The target is HigB, the RelE-like toxin of a type II toxin-antitoxin system, from an unclassified Caudoviricetes virus. Its binding site spans helical surfaces and an adjoining strand, mixing hydrophobic patches with charged and polar side chains. All structures and binding effects described here are computed, not measured.

The target sequence, which may be one domain of the protein, is: MRWWNCLIITYSSKKVEKCFSDASLLKRKVDPSWVQTIARQLKAFAAADNFGDFLKLGLWHPELLHGDDHPFWSLRITPNVRLIFTPSESGESVTIREIKVEGVCDYHGGKKNWYIP

The starting design, a 75-residue minibinder, is: SPSPAAQARIAALEEEGRRLYRAHMRKQAEIRRDYLESPDKSPEALQDMGLKAVFSAVVYEGRAYKIYKRMEALQ

Here is the predicted structure of the unmutated complex.
């Protein structure tokens, strides 16, 4: 019932979903100091009516990635570590009602290192 | 208007949704119980309970939404 009026979070695979279903499992995959930031990011997604309203918060530097990472988006967890996600449809951000979490990736040193998947 | 086969699929999805909701409620109760029964009542322990609750609930909401969309498509 409530999911009708809020941005919905899905996951790119069951493996990724499992990592995000339990904070203890997540802490085995990522630095435990990142977990509170990730939780705040997911709470902010779930509280927004649509992706456009989420973007208006101006938190965690939402960025559409380019090149080989297109059309992934990122939120900063740290300067180098990002939550990676994809909006479920194209178009105006205020019409987007679902985002898909792809994982957690580190861009340190010009390399991509995925913690999740 | 749904065919008998679609009606059976909808009923199965409704049962799956009920099972999912019950599992979600049990998980939320377990998270709370683990905190309440622990001797550690620090701000960090309370925050950890809250984090577990959030991660589990967000996953549940996404799963519930997918079930809803599958039922909607059959109608």
């Amino acid at each position: 019932m409530r999911w009708w009026n809020c941005l919905i979070i899905t996951y790119s695979s069951k493996k990724v979903e499992k990592c995000f279903s339990d904070a203890s499992l997540l802490k085995r995959k990522v630095d435990p100091s990142w977990v509170q930031t990730i939780a705040r990011q997911l709470k902010a997604f779930a509280a927004a009516d649509n992706f456009g309203d989420f973007l208006k918060l101006g938190l965690w530097h939402p960025e559409l990635l380019h090149g080989d990472d297109h059309p992934f988006w990122s939120l900063r967890i740290t300067p180098n570590v990002r939550l990676i996600f994809t909006p479920s449809e194209s178009g105006e951000s205020v019409t987007i009602r679902e985002i898909k979490v792809e994982g957690v990736c580190d861009y340190h040193g010009g390399k991509k290192n995925w913690y999740i998947p | 208007s749904p065919s008998p086969a679609a009606q059976a699929r909808i009923a199965a999805l409704e049962e799956e949704g009920r099972r999912l909701y019950r599992a979600h409620m049990r998980k939320q109760a377990e998270i709370r119980r683990d905190y309440l029964e622990s001797p550690d009542k620090s701000p960090e322990a309370l925050q950890d309970m809250g984090l577990k609750a959030v991660f589990s609930a967000v996953v549940y909401e996404g799963r519930a939404y997918k079930i809803y969309k599958r039922m909607e498509a059959l109608q």

The binder meets the target through its second helix. Its Phe55 rests among the target's Phe20, Leu26, Val35, Ile38, Ala39 and Leu42, while its Asp48 and Arg63 form salt bridges with the target's Lys27 and Glu17. Further along, binder Ala64, Tyr65 and Tyr68 gather around target Trp3. Every mutation below is made on this helix, in the running best, which at first is the starting design.

Once E61L is introduced, the predicted interaction with the target strengthens. The binder's Glu61 has no steady partner, whereas leucine brushes the target's Trp3. Elsewhere, binder Gln47 gains a hydrogen bond to target Gln36, and binder Tyr65 reaches target Trp4. The new contact at position 61 is light, so the benefit may come partly from removing an unpaired charge beside an aromatic ring. E61L is carried forward.

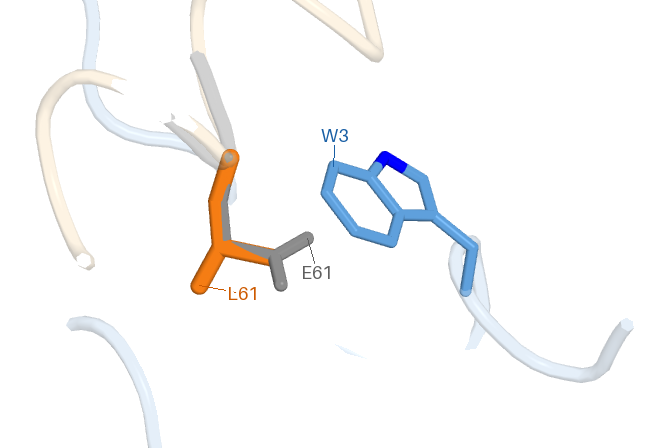
E61L beside target Trp3, with the old side chain in gray, the new one in orange and target residues in blue. In every panel, a dashed line is a polar contact in that particular model; only those that persist from model to model count as bonds in the text.

After L51Y/Y60R, the binder is predicted to hold the target far more loosely than the running best does. Leu51 only grazes the target's Val35, Gln36 and Ala39; tyrosine presses against them and hydrogen-bonds to Gln36, while binder Gln47 loses its own bond to that residue. Arg60 gives up the light touch that Tyr60 has on target Trp3. Either mutation could be responsible, and the pair is dropped.

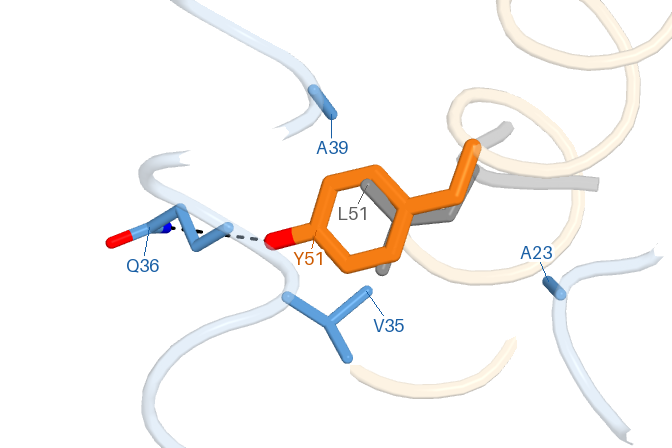
L51Y with target Ala23, Val35, Gln36 and Ala39.

The computed verdict on L51F is reduced binding. Like tyrosine, phenylalanine lies more fully against the target's Val35, Gln36 and Ala39 than leucine does. Fuller contact evidently need not mean a better fit: a rigid ring may be too bulky here. Leu51 stays.

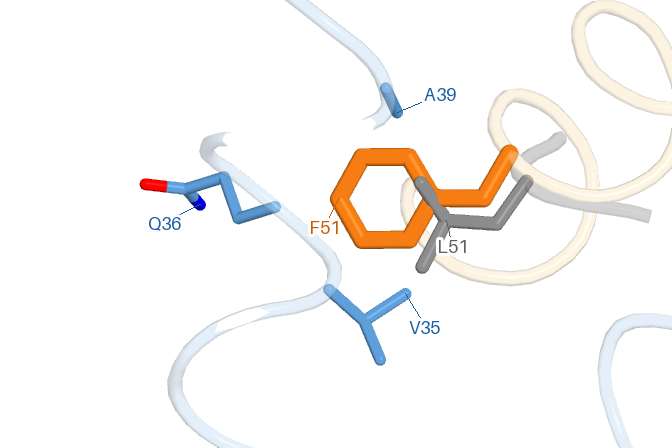
L51F with target Val35, Gln36 and Ala39.

If Y65S is applied, predicted binding goes down sharply. Tyr65 lies against the target's Trp4 and Ile8, and serine keeps only Ile8. A new contact between binder Val58 and target Leu42 does not compensate. Serine is probably too short to fill this part of the interface, so the mutation is discarded.

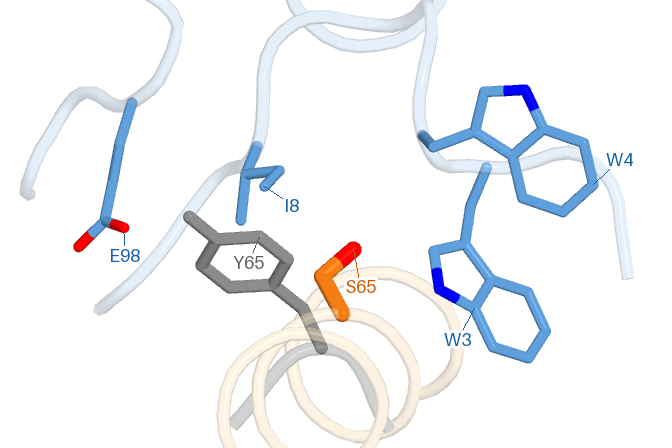
Y65S with target Trp3, Trp4, Ile8 and Glu98.

All told, the S56E variant is predicted to bind much more weakly. Ser56 just touches the target's Ser21, while glutamate finds no stable contact. A long, charged side chain without a partner may be costly so close to the target's surface. Ser56 is retained.

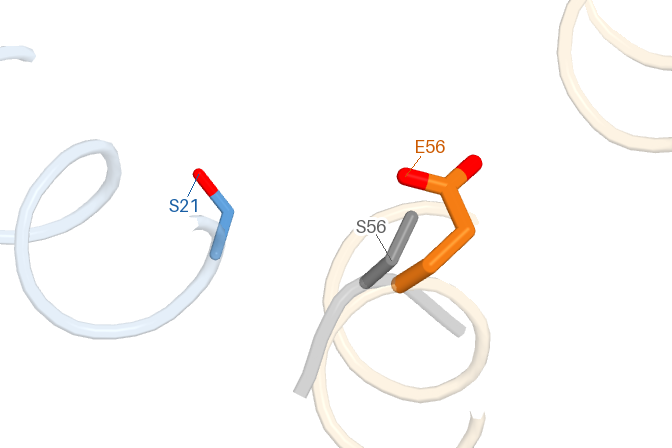
S56E beside target Ser21.

Once R63Q is introduced, the modelled interaction weakens greatly. Arg63 forms a salt bridge with the target's Glu17, which neutral glutamine does not engage. Binder Lys66 picks up Glu17 instead, and other contacts shift: binder Asp48 loses its bridge to target Lys27, and binder Phe55 and Val58 lose target Ile38 and Ile9. This suggests that Arg63 helps position the whole helix, and it stays.

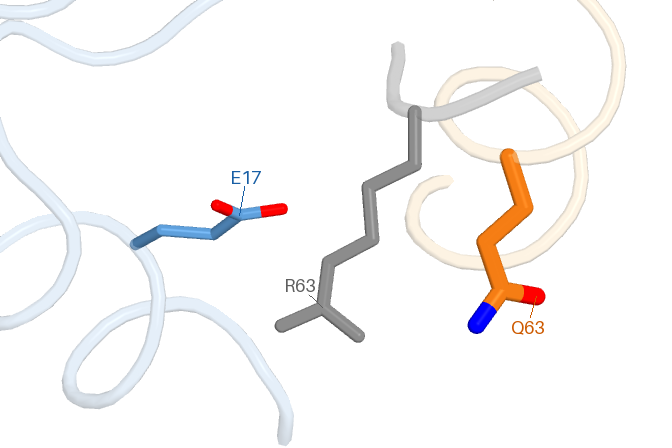
R63Q beside target Glu17.

After F55H, the predicted hold on the target is far looser than that of the running best. Phe55 sits in the hydrophobic pocket formed by the target's Phe20, Ala23, Leu26, Val35, Ile38, Ala39 and Leu42. With histidine, the binder cannot be placed reliably, so there are no new contacts to read. A smaller ring with polar nitrogens is presumably a poor match for such an oily pocket. The mutation is set aside.

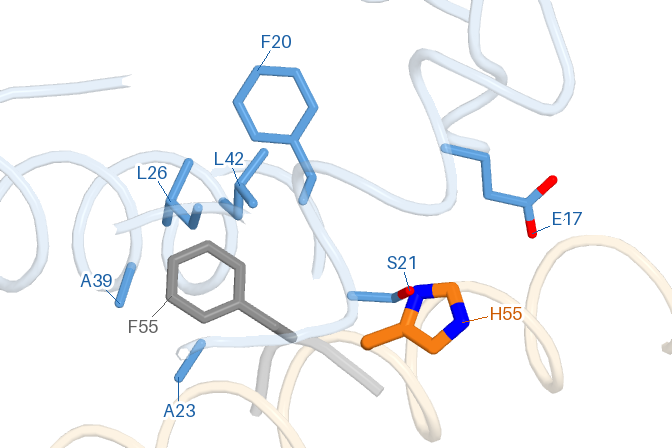
F55H with target Glu17, Phe20, Ser21, Ala23, Leu26, Ala39 and Leu42.

The verdict on R63H is greatly reduced predicted binding. Histidine touches the target's Glu17 and hydrogen-bonds to it, but the salt bridge is gone. Since histidine is mostly uncharged at neutral pH, this result and R63Q both point to a need for arginine's charge and reach. Arg63 remains.

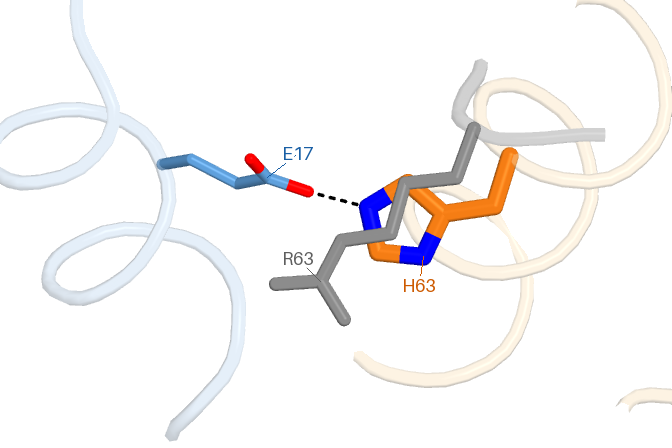
R63H beside target Glu17.

If S56A is applied, computed binding falls steeply. Alanine skims the target's Ser21 just as serine does, so the contacts do not explain the loss. Size alone cannot account for both this result and S56E, and the running best keeps its serine.

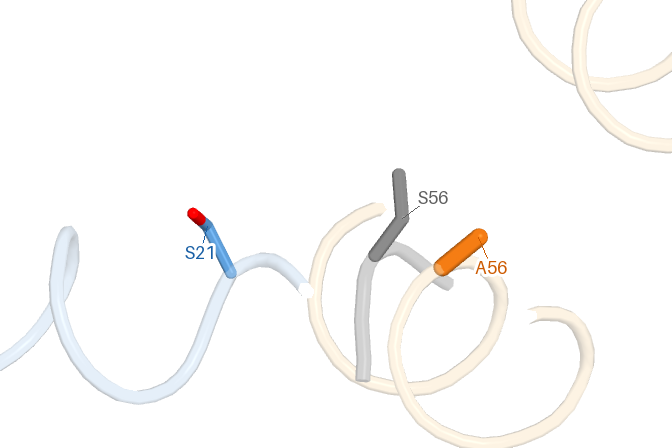
S56A beside target Ser21.

The Y60K/L61A variant is expected to bind the target far more weakly. Tyr60 and Leu61 each lightly touch the target's Trp3, and with both replaced, no dependable bound arrangement emerges. Stripping hydrophobic surface from around that tryptophan is a plausible cause, though the blame cannot be divided between the mutations. Neither is kept.

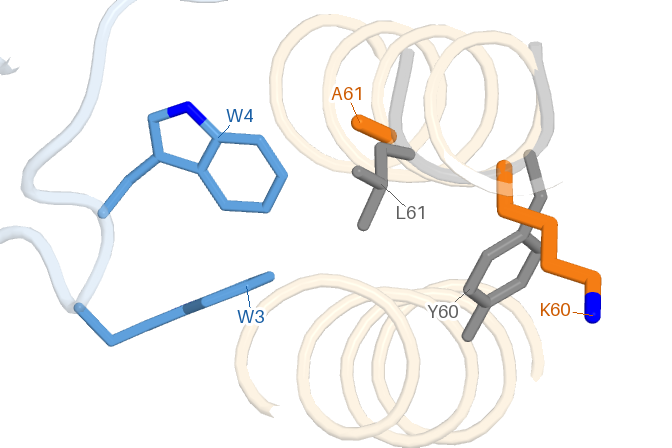
Y60K/L61A with target Trp3 and Trp4.

Once L61Q is introduced, the predicted interaction weakens markedly. Glutamine rests on the target's Ile8 in place of leucine's touch on Trp3, and the hydrogen bond from binder Gln47 to target Gln36 disappears. Glutamate and glutamine both fare worse than leucine, so position 61 seems to need a nonpolar side chain, not merely an uncharged one. Leu61 stays.

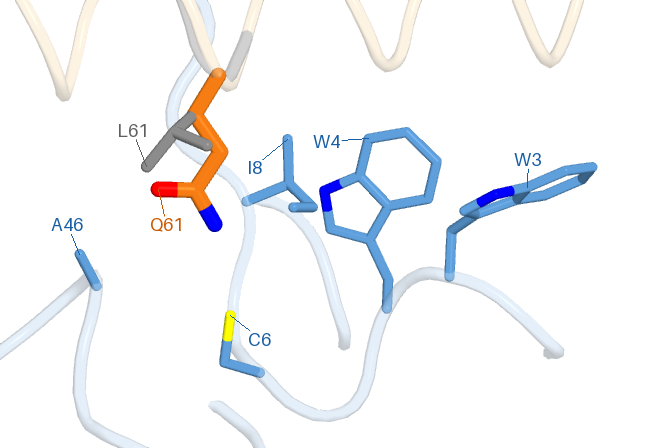
L61Q with target Trp3, Trp4, Cys6, Ile8 and Ala46.

After V54F/V59T, the binder is predicted to hold the target far more tightly than the running best does. Val54 contacts only the target's Lys43, whereas phenylalanine also covers Ala39 and Leu42, extending the hydrophobic patch around binder Phe55. Threonine, similar in shape to Val59, keeps the contacts with target Glu17 and Ser21, loses Tyr11 and adds a hydrogen bond to Ser21. Binder Tyr65 meanwhile trades target Trp4 for Glu98. Both mutations make chemical sense, but their contributions cannot be separated, and they go forward together.

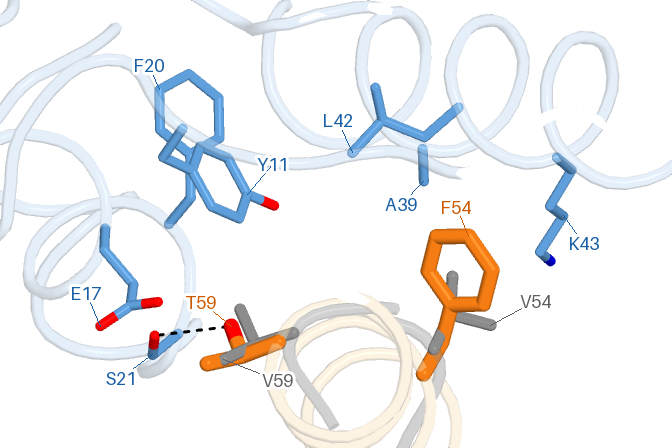
V54F/V59T with target Tyr11, Glu17, Phe20, Ser21, Ala39, Leu42 and Lys43.

The computed verdict on F54Y/Y65L is much reduced binding. In the running best, Phe54 covers the target's Ala39, Leu42 and Lys43, and Tyr65 meets its Trp3, Ile8 and Glu98. The variant yields no trustworthy complex. A hydroxyl at 54 might be buried without a partner, or leucine at 65 might fit poorly; the result cannot distinguish these. Both are dropped.

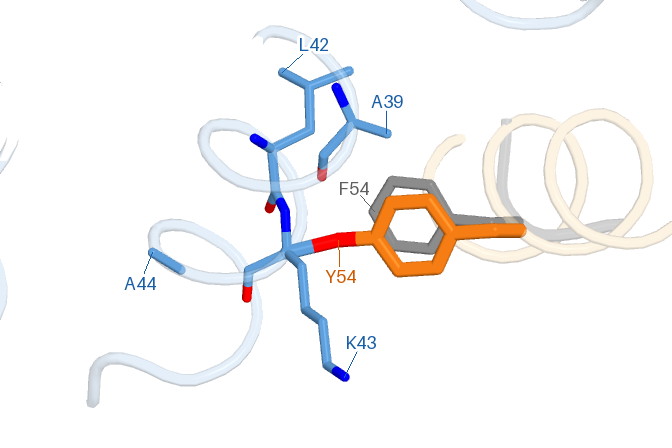
F54Y with target Ala39, Leu42, Lys43 and Ala44.

If Y65Q is applied, predicted binding goes up. Glutamine loses tyrosine's contact with the target's Glu98 but still lies against Trp3 and Ile8, and it hydrogen-bonds to the backbone of Trp3 and Cys6. Its amide appears to reach backbone groups that the shorter serine could not. Binder Ser56 also gains a backbone-to-backbone hydrogen bond with target Ser21, and binder Lys52 and Leu61 settle against target Ala23 and Trp3, although binder Val58 loses target Ile9. Y65Q joins the running best.

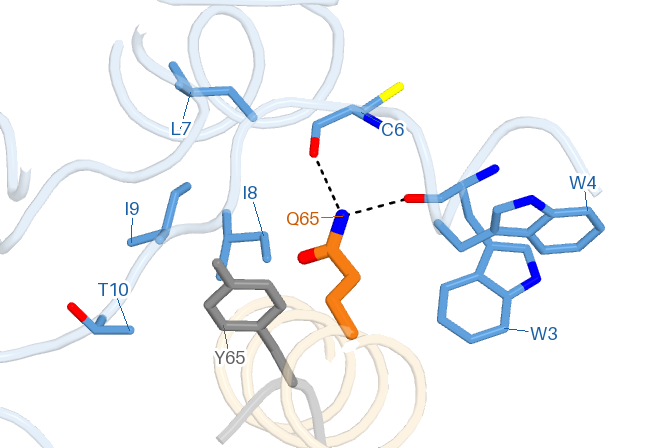
Y65Q with target Trp3, Trp4, Cys6, Leu7, Ile8, Ile9 and Thr10.

All told, the T59Y variant binds far more weakly in the prediction. Tyrosine still contacts the target's Glu17 and Ser21 but lacks threonine's hydrogen bond to Ser21. The backbone bond between binder Ser56 and target Ser21 also goes, as does the bond from binder Gln65 to target Cys6, despite added packing around target Trp3 and Trp4. The large ring probably nudges the helix out of place. Thr59 is kept.

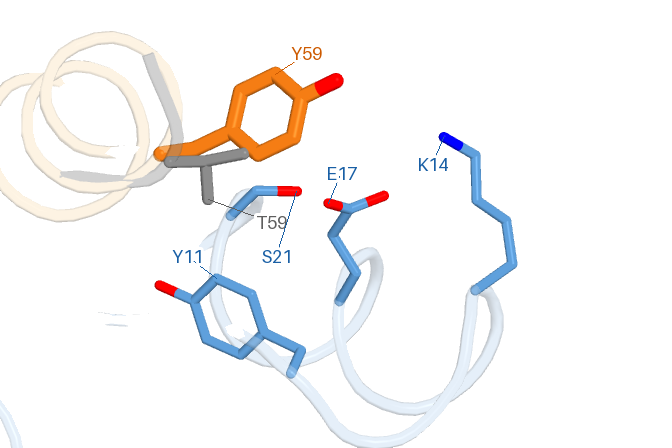
T59Y with target Tyr11, Lys14, Glu17 and Ser21.

Once K69L is introduced, the modelled interaction persists essentially unaltered. Lysine and leucine both lean on the target's Ile8, suggesting that either hydrocarbon chain serves and the charge matters little. Binder Tyr68 gains a hydrogen bond to target Trp4 without a clear benefit, so the running best keeps Lys69.

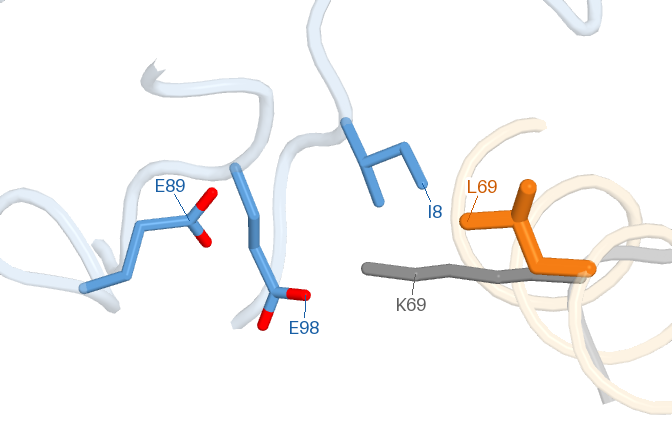
K69L with target Ile8, Glu89 and Glu98.

After F55N/Q65L, the binder is expected to hold on far more loosely than the running best does, and its position on the target becomes uncertain. Asparagine puts a small polar group where Phe55 fills the hydrophobic pocket, and leucine cannot make Gln65's hydrogen bonds to the target's backbone. Either could be damaging, though F55H shows that a change at 55 alone can be enough. The pair is discarded.

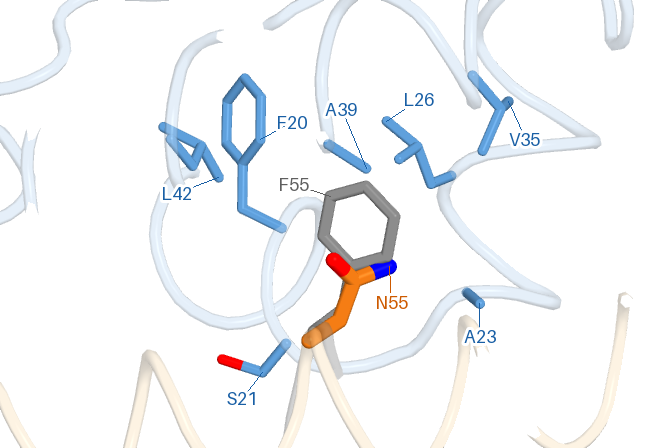
F55N, with the variant laid onto the earlier design's pose, among target Phe20, Ser21, Ala23, Leu26, Val35, Ala39 and Leu42.

The best design overall carries V54F/V59T/E61L/Y65Q. It has a confidently modelled interface and is predicted to bind far better than the starting design.

Its sequence is: SPSPAAQARIAALEEEGRRLYRAHMRKQAEIRRDYLESPDKSPEALQDMGLKAFFSAVTYLGRAQKIYKRMEALQ

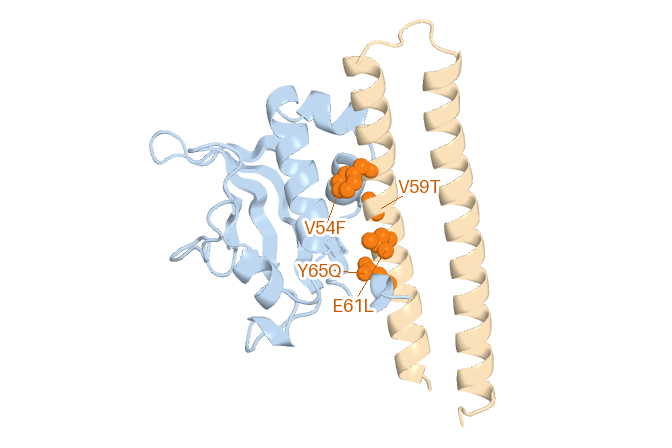
The whole final complex, with the target in pale blue, the binder in pale orange and the side chains that differ from the start as orange spheres.

Against this target, the predictions favor a helix anchored by Phe55 in the pocket around the target's Phe20, Leu26 and Leu42, with Phe54 beside it covering target Ala39 and Lys43. Near target Ser21, they favor serine at 56 and a compact residue at 59, where threonine adds a hydrogen bond, though its benefit is seen only together with Phe54. Position 63 calls for arginine to pair with target Glu17, and Asp48 supplies another salt bridge, to target Lys27. Around target Trp3, the preference is for nonpolar leucine at 61 and for glutamine at 65, long enough to bond to the target's backbone. Position 69 accepts lysine or leucine.

The predictions disfavor polar side chains at 55 and 61, aromatic rings at 51 and 59, glutamate or alanine at 56, loss of the charge at 63, and a residue as short as serine at 65. Added contact is not enough by itself: the favored side chains match the size and polarity of the surface they face.